# Mutating a minibinder against a Trichococcus haloacid dehalogenase/epoxide hydrolase

The surface covered by this 71-residue minibinder is mostly one long helix of a haloacid dehalogenase/epoxide hydrolase from Trichococcus, plus the end of a neighboring helix. It mixes small side chains, notably threonines, with a leucine, a tyrosine and several charged groups. All structures and effects on binding described here were computed, not measured.

Target sequence: MKLEAAIFDLDGTLLDSMPIWQGLGENYLLQKKVQPAPGLQDALKTMSLTQAAQHFRAAYGLHETEATILTEIETLISGLYRYEVPLKAGAAEYLQTLQEQNVKMCIATATERHLAESALERLDIRRYFSTVLTSSEVRAGKDNPLIYQRALEHLGAPLTKTVVFEDALHAIETATAAGFRVVGVYDETAAQDRERIEALTEQYIYSFSDWKG

Starting binder sequence: MRKRKIKFTEKEKKVARKYFDRHLGRLPGFSEEKKERYFEVFLENLSGAVSEDNPYYYALQEMKEEWKKLQ

Predicted structure:
Amino acid sequence: MKLEAAIFDLDGTLLDSMPIWQGLGENYLLQKKVQPAPGLQDALKTMSLTQAAQHFRAAYGLHETEATILTEIETLISGLYRYEVPLKAGAAEYLQTLQEQNVKMCIATATERHLAESALERLDIRRYFSTVLTSSEVRAGKDNPLIYQRALEHLGAPLTKTVVFEDALHAIETATAAGFRVVGVYDETAAQDRERIEALTEQYIYSFSDWKG
Amino acid sequence: MRKRKIKFTEKEKKVARKYFDRHLGRLPGFSEEKKERYFEVFLENLSGAVSEDNPYYYALQEMKEEWKKLQ
């Protein structure tokens, strides 16, 4: 059956960006010449950036104001997306192939709009996507199928001719439970979930050049 | 509605540069080239800081106090 539409996750799917997020807090503290305590990454997983800034002041004795810490972190992240984060293997070539086949495409991401747009423009792939949908703007995370349903509505294609590309198990579970066809994209951060992802997805790819859809 | 962006005068950019150099520009591992690229990012993000929701809002308020002293 010919594909009419594709919905792409960004971080960990089109972008090899997960190392940025995994190391953000530790790298920030090391740049401030402060030793990160064991368990920092796990502690930060449940915090907003504001909470992280408060934590850095309280637990690590930084003298900067909360506003300064937030500004430093936001500028570092913004710079990484604008100048540095690479594409996943084969992504640019695959997007070009889909465009030549007249497949309609959009982004559905938990990443903030300004970061997503920055990276998409720098990597010269923004033009492939008719819209970017973010979790913040739809006001629902990827434990809720809403972002995928809004993407499908925007693209105007049948569910049976639309594929979602995702890397994270929880997002794959949400999309498959809502009836979407899903292709899993390998990311090291989800390596432990391989068997479950393979069971839920129509294909699990390590490079976009491997997809035979 | 379009997002508002603050347009900075050259005097205001000098204050923003001083702020950046004191804080962000002092982070270890920043080459001079990286400092310039990230100052552009900093200034762009600062230009959108029109409400308390924006992480840059309070940093902008600090810089506005410096601008007043230049009057």

In the starting model, binder helix 1 lay against target T68, T71, E72 and T75, and the following loop reached target Q31, K32 and L76. Binder helix 2 ran along the target from T71 to Y83, while binder Y56, in helix 3, met target T71, E74 and T75. Each variant was made from, and compared with, the best design up to that point, called the template. All mutations were in the binder.

## Helices 1 and 2 along the long target helix

R37M/V41S left predicted affinity about the same, and the starting design stayed as the template. In helix 2, methionine kept the arginine's contact with target Y83 and added a hydrogen bond from its backbone. Serine gave up the valine's contacts with target S78 and G79 but hydrogen bonded to target R82, as binder N45 now did too. The new polar contacts may have offset the lost packing.

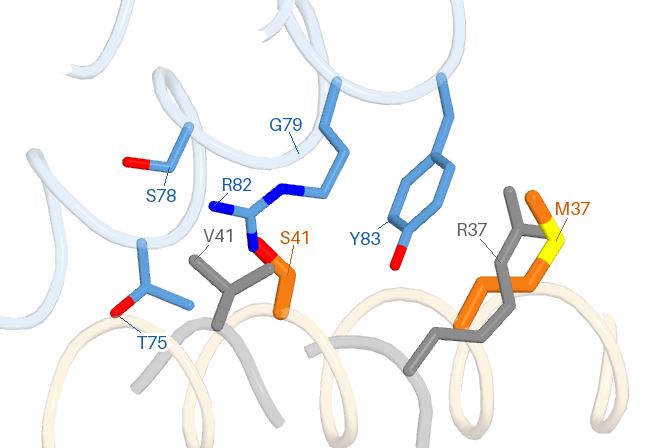
R37M/V41S near target S78, G79, R82 and Y83, with old side chains in gray, new ones in orange and target residues in blue. Only one of the repeated predictions is pictured each time, with dashes for its possible hydrogen bonds; the discussion ignores those that don't recur across predictions.

N45K was a much poorer predicted binder. The asparagine, further along helix 2, had hydrogen bonded to target S78, and with lysine the binder could not be placed reliably. A long, charged side chain is probably a poor substitute for a short amide here, though there were no trustworthy new contacts to confirm it.

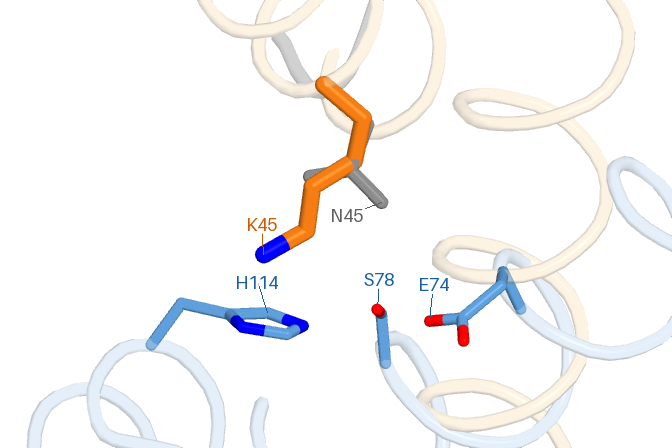
N45K overlaid on the template's pose, with target E74, S78 and H114.

With Y19S, in helix 1, the modelled interaction got far weaker. The tyrosine had formed a hydrogen bond with target T68, whereas the variant had no dependable binding geometry. Serine also carries a hydroxyl, but presumably holds it too close to the backbone to span the same distance.

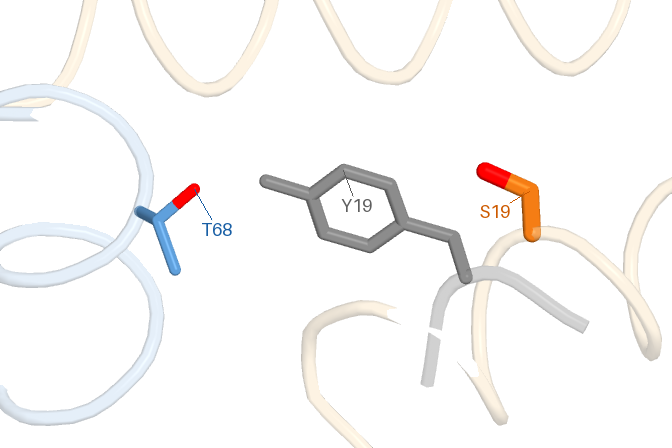
Y19S superimposed on the template's pose beside target T68.

## The loop at target Q31

P28H raised predicted affinity greatly and became the template. Proline had simply rested against target Q31. Histidine touched both Q31 and K33 of the target, and its main chain hydrogen bonded to that of Q31. Elsewhere, binder Y58 gained a contact with target A67. Proline has no backbone NH and restricts a loop's shape, so removing it may have mattered more than adding the imidazole.

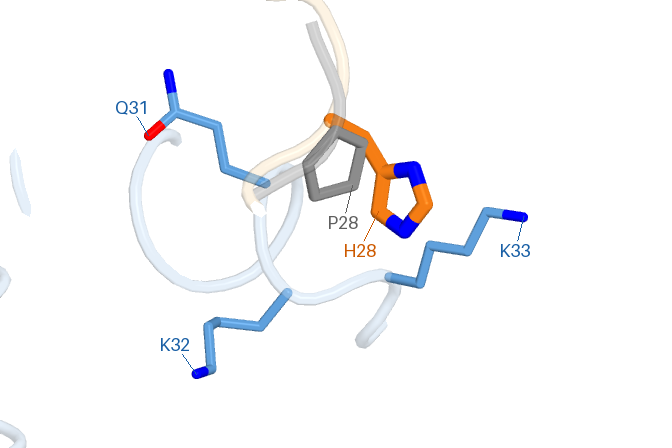
P28H with target Q31, K32 and K33.

## The helical face, from target T68 to E84

Y19Q/Y56S was strongly disfavored by the calculation. In the new template, binder Y56 lay against target T71 and E74 and hydrogen bonded to the target's T75 side chain and T71 and T75 backbone. Serine only grazed target T71 and E74, although binder A59 now reached T71. Glutamine lost the faint contact that binder Y19 had with target T68. The larger loss was at position 56, but the two mutations were not separated.

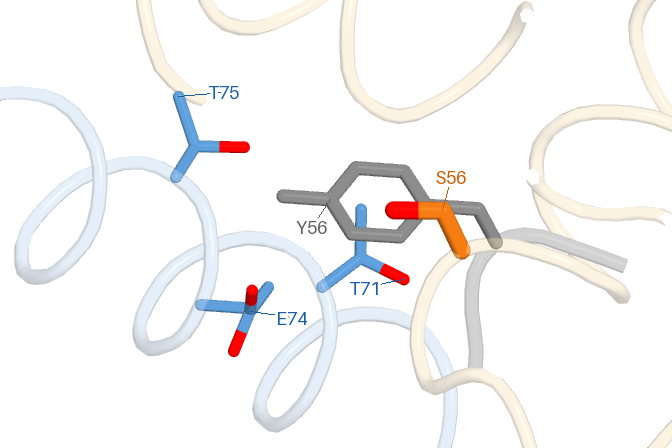
Y56S with target T71, E74 and T75.

Predicted affinity was also much lower for K34R/R37S. In helix 2, the lysine had made a salt bridge with target E84, and the arginine had leaned on target Y83. The variant gave no reliable complex. Keeping a positive charge at position 34 was thus not enough, though either mutation could have been responsible.

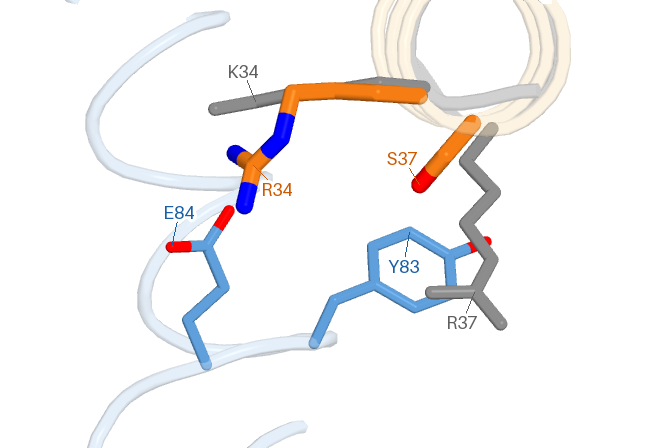
K34R/R37S placed on the template's pose, with target Y83 and E84.

The modelled interface deteriorated sharply with V41D. Valine had nestled among target S78, G79, R82 and Y83. Aspartate gained a hydrogen bond to target S78 and a salt bridge to R82 but lost G79, and binder Y56 lost its bond to the backbone of target T71. A few contacts also appeared elsewhere. Stripping water from a carboxylate is costly, and in this snug site the cost probably exceeded what the new bonds returned.

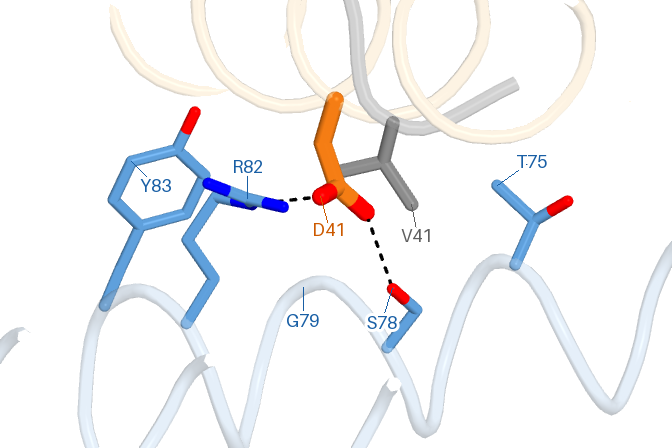
V41D among target T75, S78, G79, R82 and Y83.

Y38R/Y56A made a far poorer predicted binder. Binder Y38, in helix 2, had covered target T75, L76 and G79 and hydrogen bonded to target E84 and the L80 backbone. With that ring replaced by a charged chain, and binder Y56 cut back to a methyl group, no convincing arrangement emerged. Losing two broad contact surfaces together is a plausible cause.

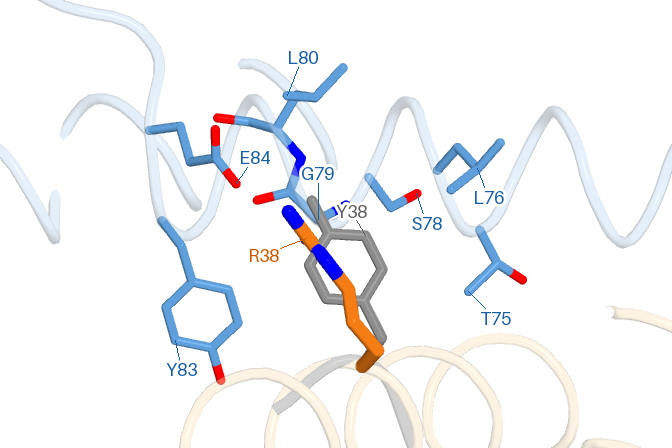
Y38R overlaid on the template's pose, with target T75, L76, G79, L80 and E84.

## Loop side chains facing target Q31 and L76

H28W lowered predicted affinity by a large margin. The histidine's backbone bond to target Q31 and contact with K33 gave way to an uncertain placement of the binder. Tryptophan also has a backbone NH, so the trouble more likely lay in accommodating its bulky indole.

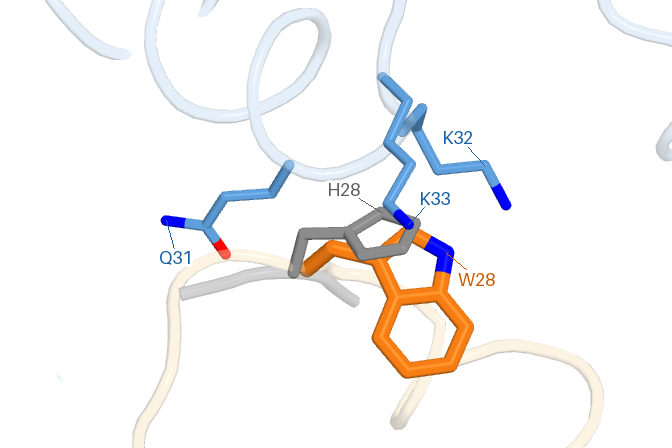
H28W beside target Q31, K32 and K33.

The calculation heavily disfavored L27F as well. This loop leucine had bridged the two target helices, touching Q31 and K32 on one and L76 on the other, and the variant could not be positioned with confidence. Both side chains are hydrophobic, which suggests that the site is selective for size and shape.

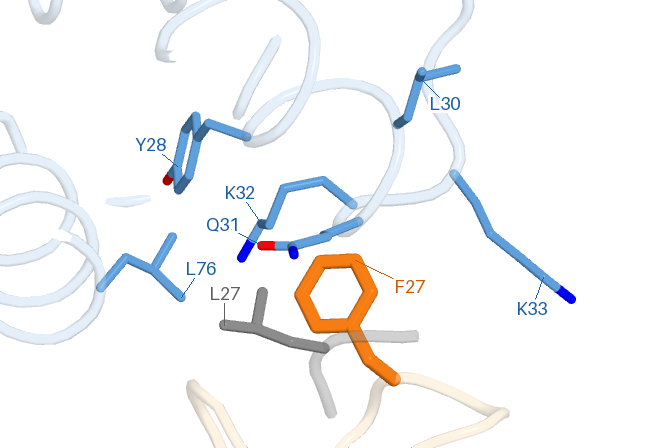
L27F superimposed on the template's pose, with target Y28, Q31, K32 and L76.

For H28Q/F30Y, the modelled interaction got weaker. Glutamine kept a backbone hydrogen bond to target Q31 but lost the histidine's packing against Q31 and K33. Binder F30 had sat against target Q31 and L76, which tyrosine only brushed. Its added hydroxyl may suit that nonpolar contact poorly, but both positions loosened, so neither can take the blame alone.

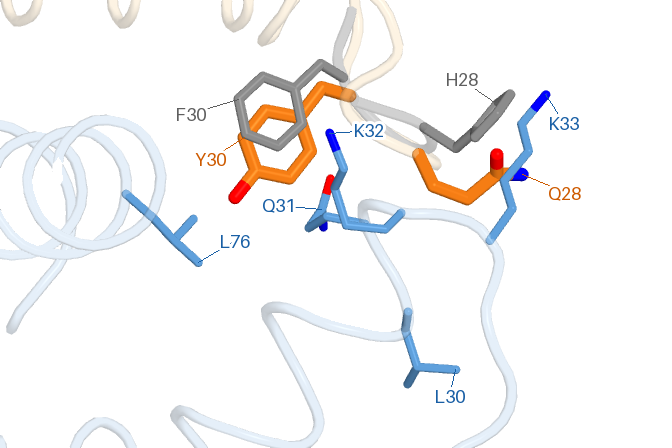
H28Q/F30Y with target Q31, K33 and L76.

## Around the target's threonines and S78

R37I/Y56L had far lower predicted affinity than the template. Isoleucine preserved the contact with target Y83. Leucine touched target L70, T71 and E74, but could not replace the tyrosine's hydrogen bonds. Binder Y38 also lost its bond to target E84, and binder Y58 its contact with target A67. The pattern suggests that hydrophobic bulk alone is insufficient at position 56, although R37I may have contributed.

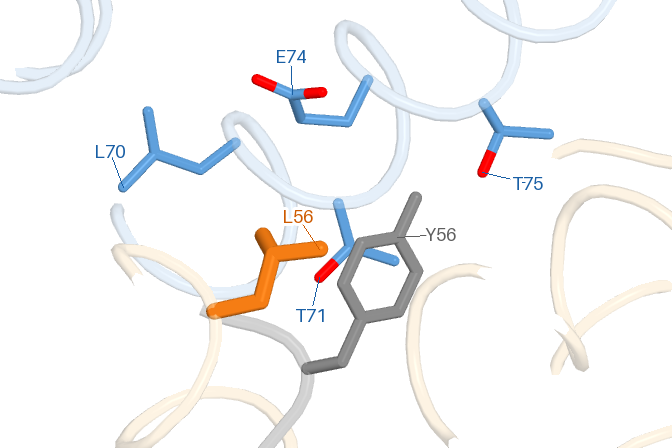
Y56L with target L70, T71, E74 and T75.

Y19Q/N45Y was a much poorer predicted binder. The template's light touch on target T68 and hydrogen bond to target S78 came from these two positions, and the variant's placement was too uncertain to show what replaced them. As with lysine, a large side chain at position 45 may not fit where asparagine did, but Y19Q confounds that reading.

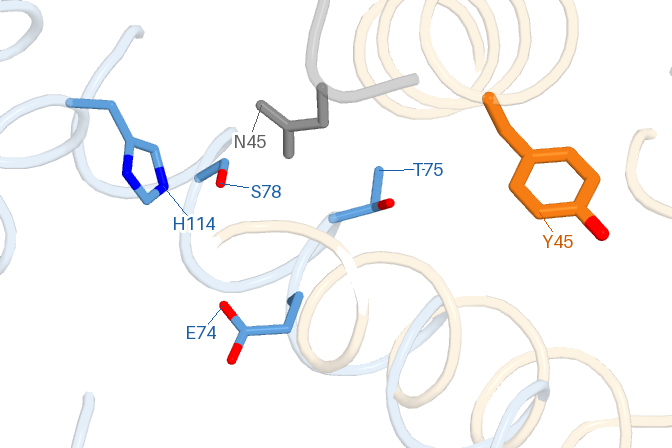
N45Y placed on the template's pose, with target E74, T75, S78 and H114.

## The loop and the helices around target T71 and T75

The modelled interface improved with H28S/A59V, which became the template. In helix 3, alanine had made no consistent contact, whereas the larger valine reached target T71. Serine only skimmed target L30, Q31 and K33, without the histidine's backbone bond. The added packing at position 59 is a tempting explanation, but neither mutation was tried alone, and the loop contacts do not account for a gain.

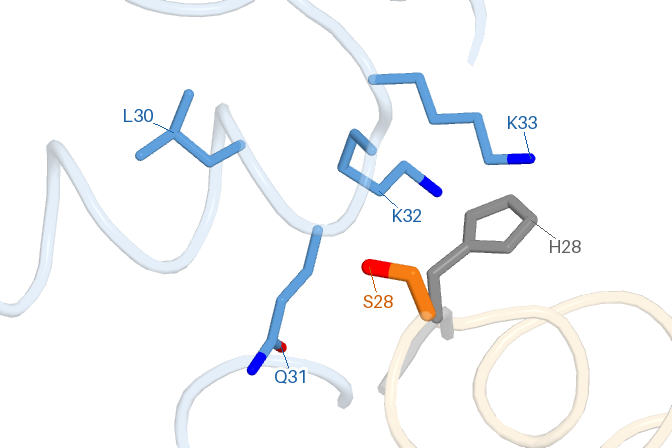
H28S with target L30, Q31, K32 and K33.

Y38L/V59T was a better predicted binder again and took over as the template. Leucine kept contact with target T75 and L76, giving up G79 and the tyrosine's hydrogen bonds. Threonine, close to valine in shape, turned the contact with target T71 into a hydrogen bond. Binder S28, F30 and F42 settled against target K33, Q31 and T71, respectively, while binder Y56 lost its bond to the target T71 backbone and binder Y58 left target A67. Together, the mutations may have allowed a better overall seating.

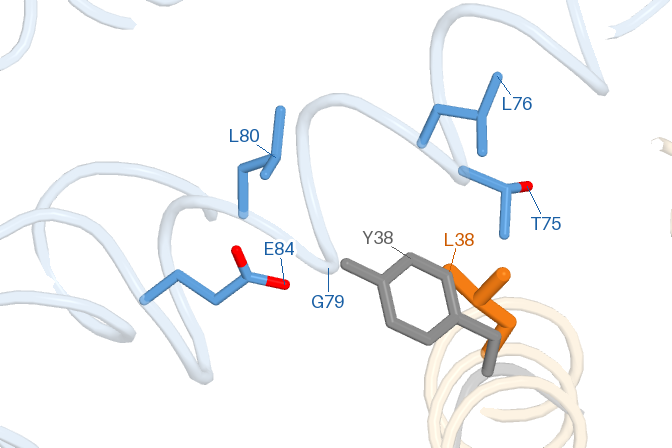
Y38L with target T75, L76, G79, L80 and E84.

V41A/Y56F made the modelled interaction much weaker. Valine had touched target T75, S78 and G79, of which alanine reached only S78. Phenylalanine stayed against target T71 and E74 but, lacking a hydroxyl, lost the hydrogen bonds to the side chain and backbone of target T75. Either loss, or both, could explain the drop.

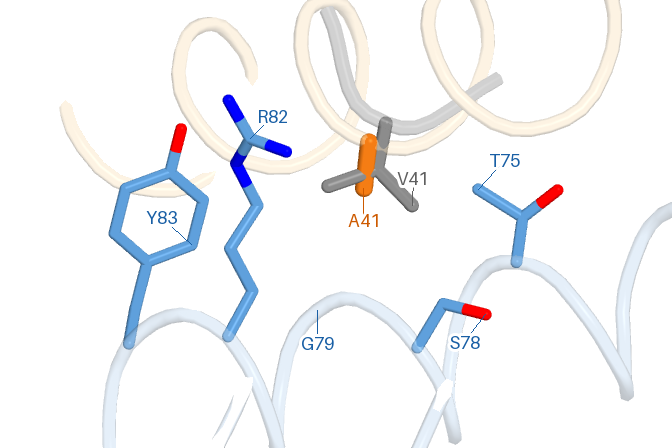
V41A with target T75, S78, G79, R82 and Y83.

K3E/F30N was disfavored by the calculation. Position 3, near the binder's N terminus, had no lasting target contact with either residue. Asparagine at position 30 lost the phenylalanine's contacts with target Q31 and L76, and binder S28 came away from target K33. That points to the missing ring, though an effect of the charge reversal cannot be excluded.

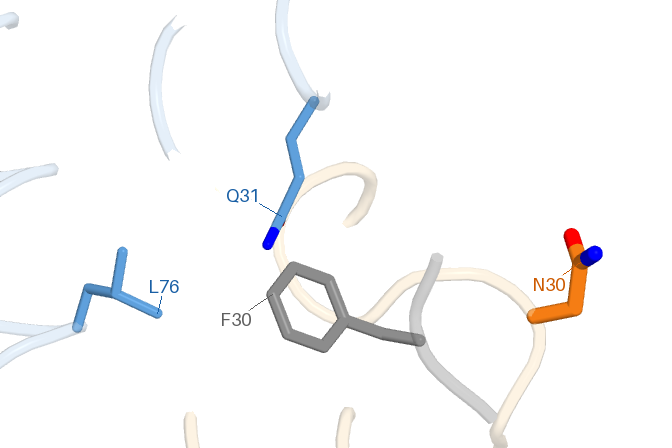
F30N with target Q31 and L76.

## The whole interface

The best design overall carried P28S/Y38L/A59T relative to the start, accumulated through P28H, H28S/A59V and Y38L/V59T. It was a far better predicted binder than the starting design, and its interface was modelled with confidence. In that final model, binder S28 hydrogen bonded to the backbone of target Q31.

Final binder sequence: MRKRKIKFTEKEKKVARKYFDRHLGRLSGFSEEKKERLFEVFLENLSGAVSEDNPYYYTLQEMKEEWKKLQ

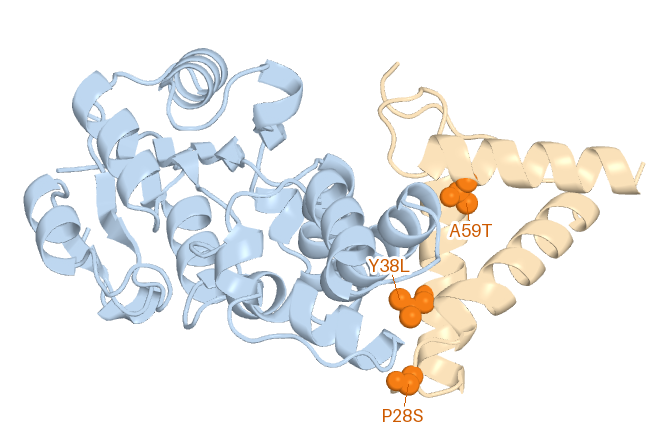
The whole final complex, with the target in pale blue, the binder in pale orange and side chains that differ from the start as orange spheres.

Against this target, the predictions favor a binder that pairs with the hydroxyl groups along the long helix: Y19 with target T68, T59 with target T71, Y56 with target T75 and N45 with target S78. Single mutations support the choices at positions 19 and 45. Every replacement of binder Y56 was strongly disfavored, although each came with a second mutation.

Between those polar anchors, the models favor well-fitted nonpolar side chains: leucine at binder position 27 and phenylalanine at 30 against target Q31 and L76, leucine at 38 (tested together with T59) over target T75 and L76, and valine at 41 over target G79. At position 28, they prefer histidine or, alongside the change at 59, serine, with a backbone free to pair with target Q31. Binder K34 and R37 cover target E84 and Y83 at the edge.

The calculations argue against bulkier aromatics at binder positions 27 and 28, long side chains at 45, a carboxylate at 41, and shortening either Y19 or Y56. Extra polar contacts were no guarantee of higher predicted affinity, particularly where they came at the expense of close packing.